Biochemist: What are the two sequences?

Structural biologist: The target is the Clp protease adapter ClpS from a Rhizobium: MSDNDIALKPKARSKPKLDRPKLYKVILVNDDFTPREFVIMVLKAVFRMSEETGYRVMLTAHKLGTSVVVVCAKDIAETKAKEAVDFGKEAGFPLMFVTEPEE

The starting binder is a nanobody, numbered sequentially rather than by an antibody scheme: QVQLVESGGGSVQAGGSLRLSCAASGNTSFINTMGWFRQAPGKEREGVAALLTFGGKTYYADSVKGRFTVSLDNAKNTVYLQMNSLKPEDTALYYCAASFGLLSSFLDDPDSVDYWGQGTQVTVSA

Folding the sequences together gives this model.
Amino acid sequence: MSDNDIALKPKARSKPKLDRPKLYKVILVNDDFTPREFVIMVLKAVFRMSEETGYRVMLTAHKLGTSVVVVCAKDIAETKAKEAVDFGKEAGFPLMFVTEPEE
Amino acid sequence: QVQLVESGGGSVQAGGSLRLSCAASGNTSFINTMGWFRQAPGKEREGVAALLTFGGKTYYADSVKGRFTVSLDNAKNTVYLQMNSLKPEDTALYYCAASFGLLSSFLDDPDSVDYWGQGTQVTVSA
């Protein structure tokens, strides 16, 4: 092997990449049937938003179809989304939160 | 924070009626479930009746079903318990309770309650 091959020895190829936790978005999906005040109540109760933040998230979903509520670990995102959906189910509204990977 | 203030307790004879009130004040807009618990002397606190603040769905303990009615006046942020056909077994300290959580777990789990009132005494004599 030439000196060039030795000088280019794959040192970095064996170096492990730093694994980072995969994060998930919880996304509020707009619907035309769930009352705005109920949506804000769920955002405050499940996601601990202030009234003002909950209102902005609700309005974003209304205007754009969806709004990102929080980004967190997969298990937490799925648990929170299910909790929020269950509020709607119990009250008889089609309230929907979904999860998807961030990247 | 939320404050809950009960009123309407008192003494009645068996077969009588009472109406309890619980006025909620403070930041009440995030409360999903409201209702009533009671504690008789020497017994554990037990769920009585509850409702959703949106939609009006209600749930009752079997021991009071058909005799008690829980209701909400949203304009006054006040939950009521209408108690009819009262029995001596209904004698207890009655607590107003509120929660951010689901109705389905509310009455069976006092630890799910986020806010308690101070209680109002109901005494039913034979």

Biochemist: Where do they meet?

Structural biologist: Mainly on two helical stretches of the target, E37 to E51 and D86 to A91, which mix hydrophobic and largely acidic side chains. The binder's CDR1 lies mostly on the first, CDR3 on the second, and CDR2 spans both. All structures and substitution effects here are computed, not measured.

Biochemist: What does T33→V + G55→S + K57→R do?

Structural biologist: Predicted binding is stronger, making this the current lead. In CDR2, S55 rests on the target's A91, where glycine had no steady contact. K57 only grazed the target's E90, whereas R57 hydrogen-bonds to its backbone and packs against A91. Position 33 in CDR1 stays out of contact, and the binder's S29 loses a hydrogen bond to K44. The CDR2 contacts probably explain the gain, though no substitution is isolated.

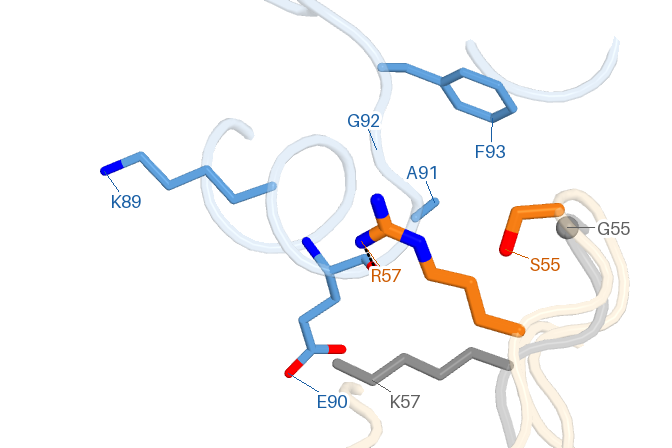
K57→R and G55→S beside target residues K89 to F93, with old side chains gray, new ones orange and the target blue. Only one of the repeated predictions is pictured each time, with dashes for its possible hydrogen bonds; only those that persist from model to model count as bonds in the text.

Biochemist: And S29→R + T53→V on top of that?

Structural biologist: Predicted binding is much stronger, and both carry forward. S29 in CDR1 had no steady partner, but arginine's long, positive side chain forms salt bridges with the target's E37 and E51. Its neighbor F30 adds packing against I40 and E51. Position 53 in CDR2 makes no lasting contact either way, so R29 is the likelier cause.

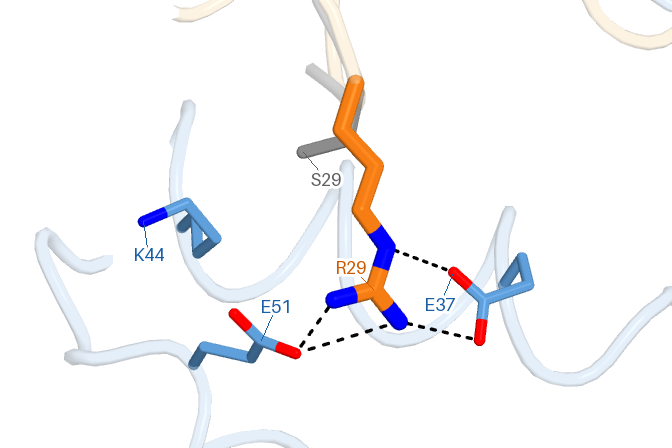
S29→R with target residues E37, K44 and E51.

Biochemist: What about R29→S + L52→A + R57→K?

Structural biologist: That step gives much weaker predicted binding. It removes both arginines and shortens L52, which lay against the target's E90 and A91. No reliable pose emerges, so I can't apportion the loss.

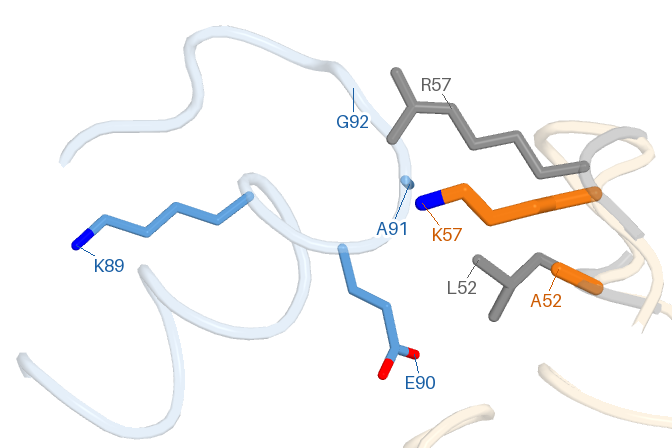
R57→K and L52→A near target residues K89 to G92.

Biochemist: How does F30→Q + S104→K fare?

Structural biologist: Predicted binding weakens. The binder's F30 covered I40, M41, K44 and E51; polar glutamine keeps only K44, and R29 loses its bridge to E37. In CDR3, K104 gains a salt bridge to D86, but gives up serine's side-chain hydrogen bond to E90 and approaches the target's likewise positive K82.

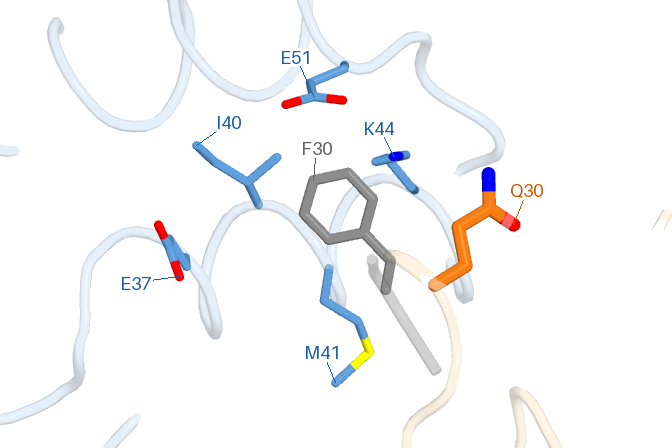
F30→Q with target residues I40, M41, K44 and E51.

Biochemist: Suppose we take R29→S + L52→N + F100→M?

Structural biologist: Much weaker binding is predicted. S29 trades two salt bridges for a hydrogen bond to the target's K44, and F30 loses I40, M41 and E51. N52 only brushes A91, where leucine packed. Position 100 in CDR3 is marginal before and after, and L103's new packing on E90 apparently can't compensate.

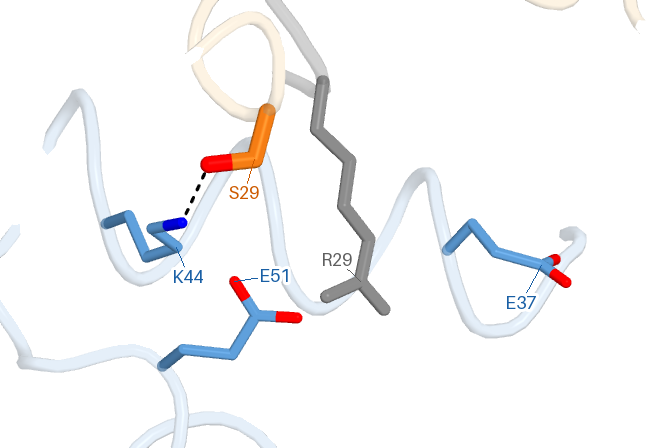
R29→S with target residues E37, K44 and E51.

Biochemist: What happens in CDR3 with G101→Q + S104→T?

Structural biologist: Predicted binding falls sharply, with no dependable pose. G101 skimmed the target's F87, and S104 held E90 through both backbone and side chain. Added bulk might distort the loop, but that is conjecture.

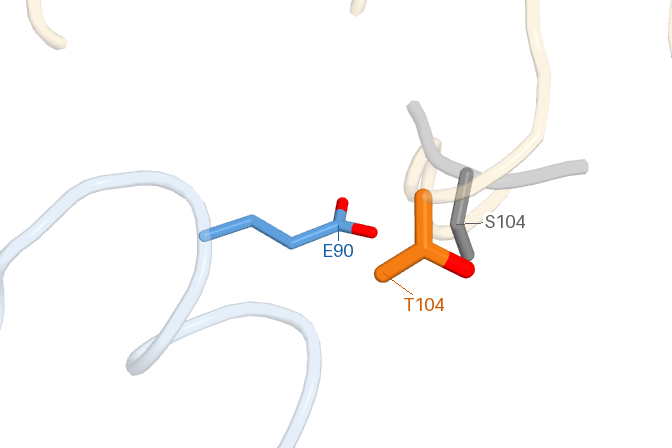
S104→T near the target's E90, with the variant laid onto the earlier design's pose.

Biochemist: And R29→G + G101→S?

Structural biologist: Again predicted binding is far weaker, and the placement is uncertain. Glycine cannot make R29's salt bridges, which could mask any effect of the serine at 101.

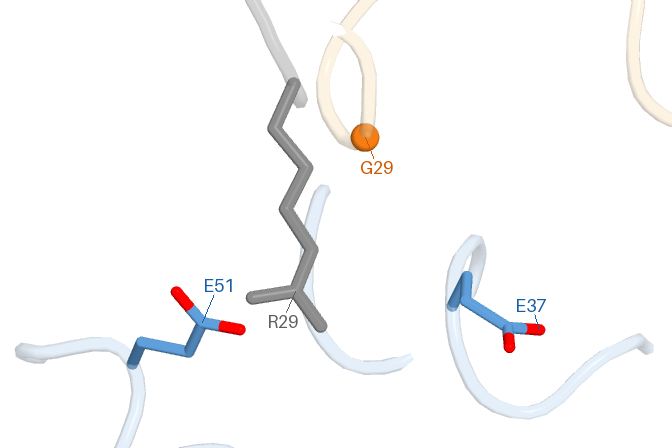
R29→G with target residues E37 and E51.

Biochemist: What comes of F30→Y + N32→W + R57→Q?

Structural biologist: A large drop in predicted binding, without a trustworthy pose. N32 in CDR1 nestled against the target's M41 and F87, where tryptophan may not fit. But tyrosine also adds a hydroxyl at a well-packed position, and R57's contacts are at stake too.

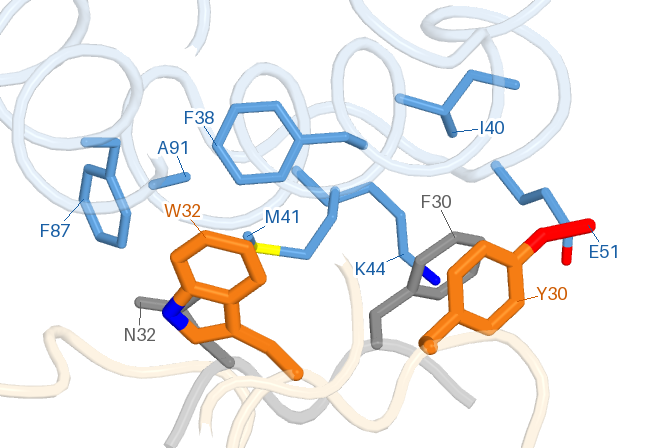
F30→Y and N32→W among target residues including I40, M41, K44 and F87.

Biochemist: What about P110→L + V113→I?

Structural biologist: Predicted binding is stronger, so this becomes the current lead. Neither CDR3 position steadily touches the target before or after, so contacts don't explain it. An effect on loop shape is possible.

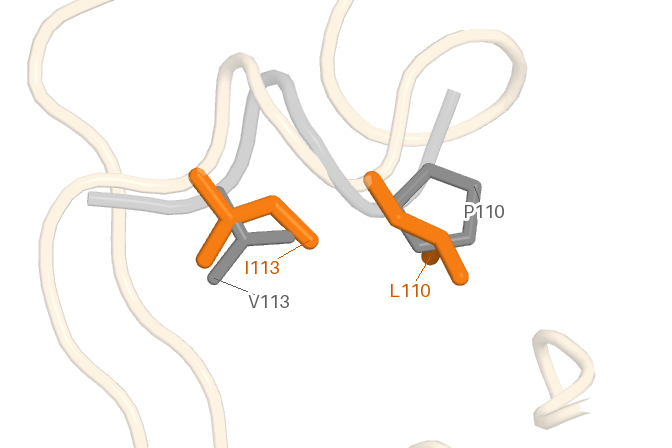
P110→L and V113→I, with no target residue close enough to draw.

Biochemist: How does L52→R + S55→E compare with that?

Structural biologist: It is predicted to bind much more weakly. In the current lead, L52 lies on the target's E90 and A91, while S55 hydrogen-bonds to A91's backbone and packs against A91 and F93. Two long, charged side chains probably suit this partly nonpolar patch poorly, though no firm pose shows how.

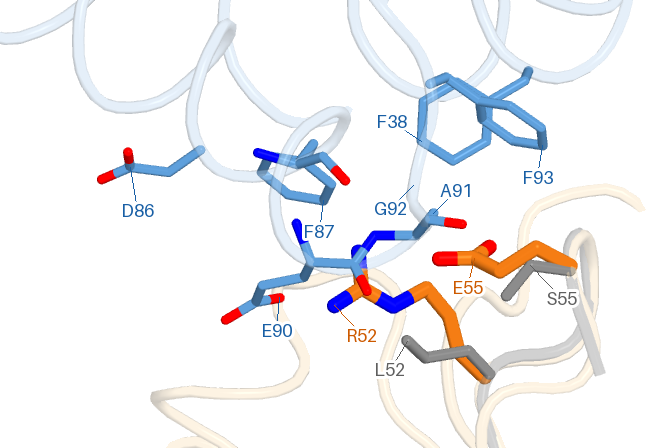
L52→R and S55→E near target residues E90, A91 and F93, with the variant laid onto the earlier design's pose.

Biochemist: And R29→N + L102→A?

Structural biologist: Predicted binding is far weaker. Neutral N29 finds no steady partner. In CDR3, L102 spanned the target's D86, F87 and E90, while little alanine reaches only F87. Both helical stretches lose contacts.

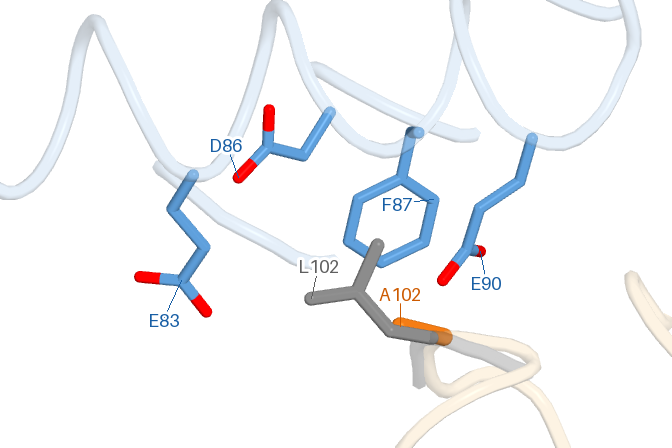
L102→A with target residues D86, F87 and E90.

Biochemist: What does R29→P + G101→E give?

Structural biologist: Much weaker predicted binding. Proline loses the salt bridges, and E101 puts a negative charge near the target's E83, which likely repels it.

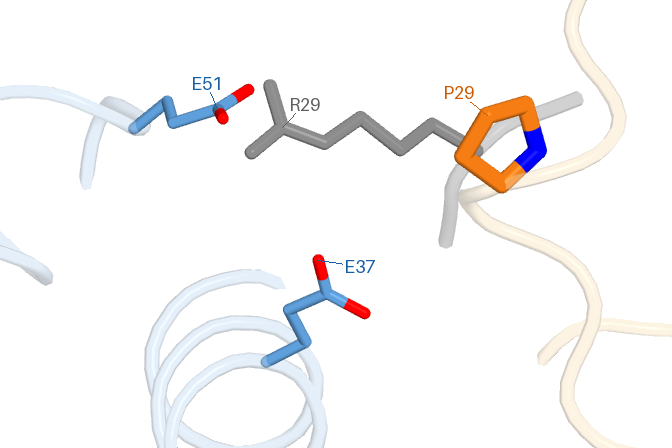
R29→P with target residues E37 and E51.

Biochemist: What about S55→N + R57→K in CDR2?

Structural biologist: Predicted binding is weaker. N55 keeps the hydrogen bond to the target's A91 backbone but loses the packing on A91 and F93. K57 makes no stable contact, suggesting that positive charge alone doesn't reproduce arginine's hold.

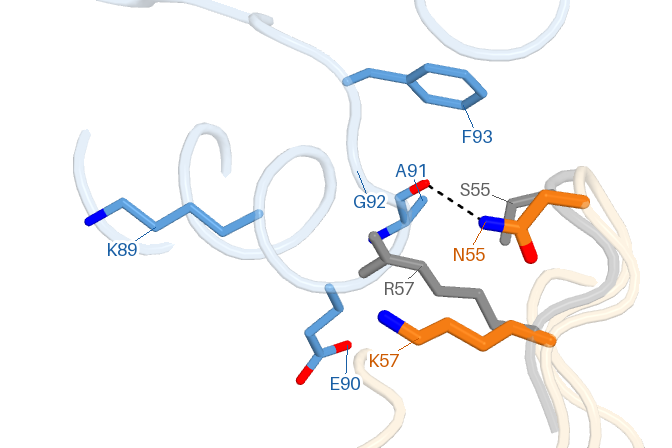
S55→N and R57→K beside target residues E90, A91 and F93.

Biochemist: And R57→W + Y59→F?

Structural biologist: Predicted binding is about the same, so the current lead stays. W57 lies on the target's A91 and G92, perhaps offsetting the lost backbone hydrogen bonds from R57 and S55 and L52's lost packing on E90. Nearby, F59 gives up only tyrosine's faint touch on E90.

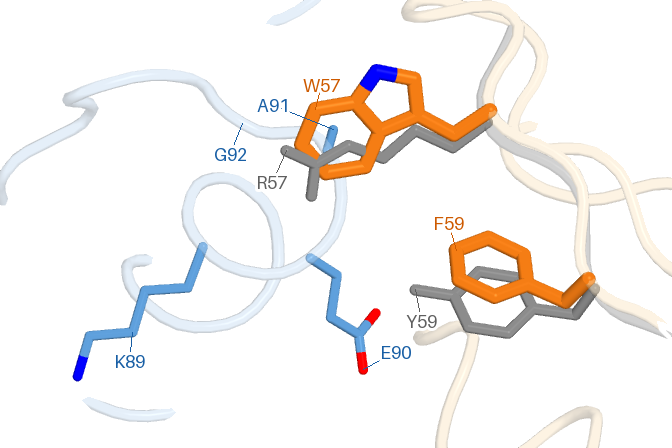
R57→W and Y59→F beside target residues E90, A91 and G92.

Biochemist: How about F54→V + F100→H?

Structural biologist: There is little change in predicted binding, and neither is kept. F54 in CDR2 covered the target's E37, F38 and M41; valine sits on F38 and F93 instead, so a smaller hydrophobic group seems acceptable. H100 remains peripheral.

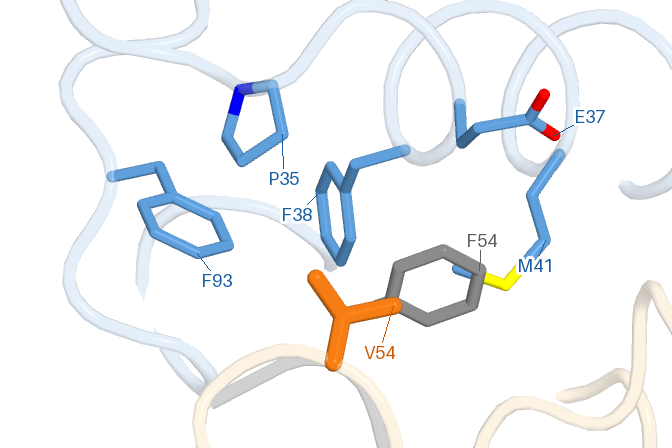
F54→V with target residues E37, F38, M41 and F93.

Biochemist: What happens with R29→D + L103→W?

Structural biologist: Predicted binding weakens greatly, leaving no credible pose. Aspartate reverses the charge that paired with the target's E37 and E51. L103 in CDR3 bonded to E90 through its backbone, and tryptophan's effect on that is unclear.

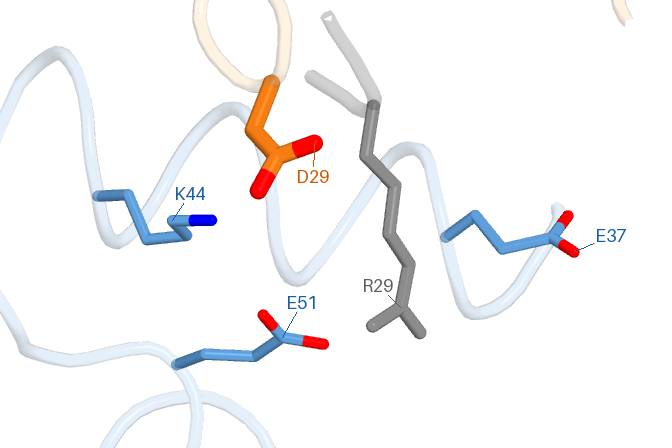
R29→D with target residues E37, K44 and E51.

Biochemist: And R29→S + S55→G?

Structural biologist: Those reversions make predicted binding much weaker. S29 bonds to the target's K44 instead of the glutamates, and F30 again loses I40, M41 and E51. G55 lacks serine's hydrogen bond and scarcely reaches A91 and F93.

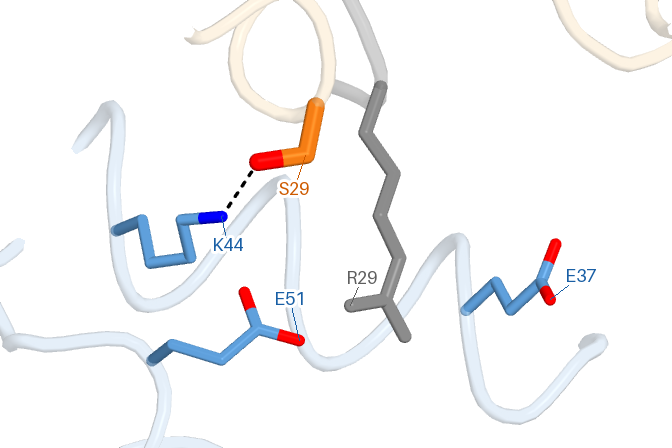
R29→S shown against the target's E37, K44 and E51.

Biochemist: What about R29→S + F100→L?

Structural biologist: Weaker binding is predicted. S29 and F30 change just as in the previous step, while L100, like phenylalanine, only grazes the target's A45 and F87. That points to arginine's loss, and suggests R29 also helps seat F30.

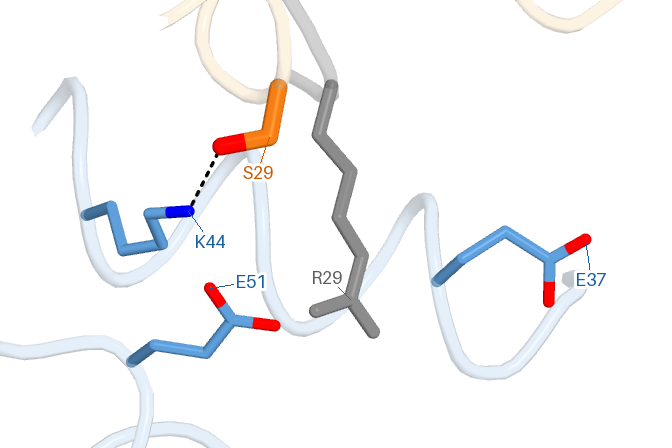
R29→S near target residues E37, K44 and E51.

Biochemist: And R29→D + F54→W?

Structural biologist: Predicted binding is far weaker. D29 has no steady contact, and F30 loses the target's I40 and E51. W54 keeps E37 and F38 but not M41. A new hydrogen bond from R57 to K89's backbone apparently doesn't make up the difference.

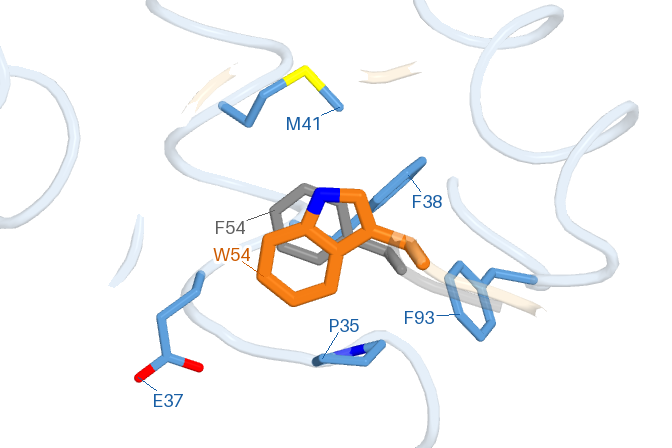
F54→W with target residues E37, F38 and M41.

Biochemist: Which design comes out best overall?

Structural biologist: The one carrying S29→R + T33→V + T53→V + G55→S + K57→R + P110→L + V113→I. Its interface is confidently modelled, and its predicted binding is much stronger than the starting design's: QVQLVESGGGSVQAGGSLRLSCAASGNTRFINVMGWFRQAPGKEREGVAALLVFSGRTYYADSVKGRFTVSLDNAKNTVYLQMNSLKPEDTALYYCAASFGLLSSFLDDLDSIDYWGQGTQVTVSA

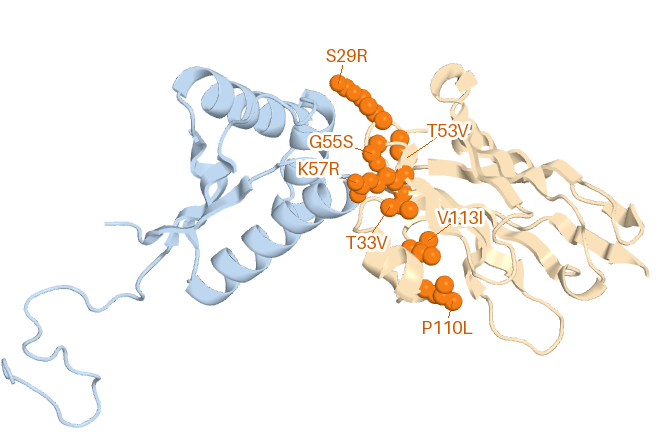
The whole final complex, with the target pale blue, the binder pale orange and side chains that differ from the start as orange spheres.

Biochemist: So what does this target want from a binder?

Structural biologist: The predictions most consistently favor arginine at binder position 29, bridging the target's E37 and E51. Every step replacing it weakens predicted binding, although each has other substitutions too. They also favor hydrophobic packing: F30 over I40 and M41, L52 on E90 and A91, L102 on F87, and phenylalanine or perhaps valine at 54 against F38. Small S55 and either arginine or tryptophan at 57 suit the patch around A91, while the binder's L103 backbone and S104 hydrogen-bond to E90.

With less certainty, since substitutions come in groups, they argue against acidic side chains facing the target's glutamates, polar or shortened replacements at 30, 52 and 102, and extra bulk at 32, 101 and 104.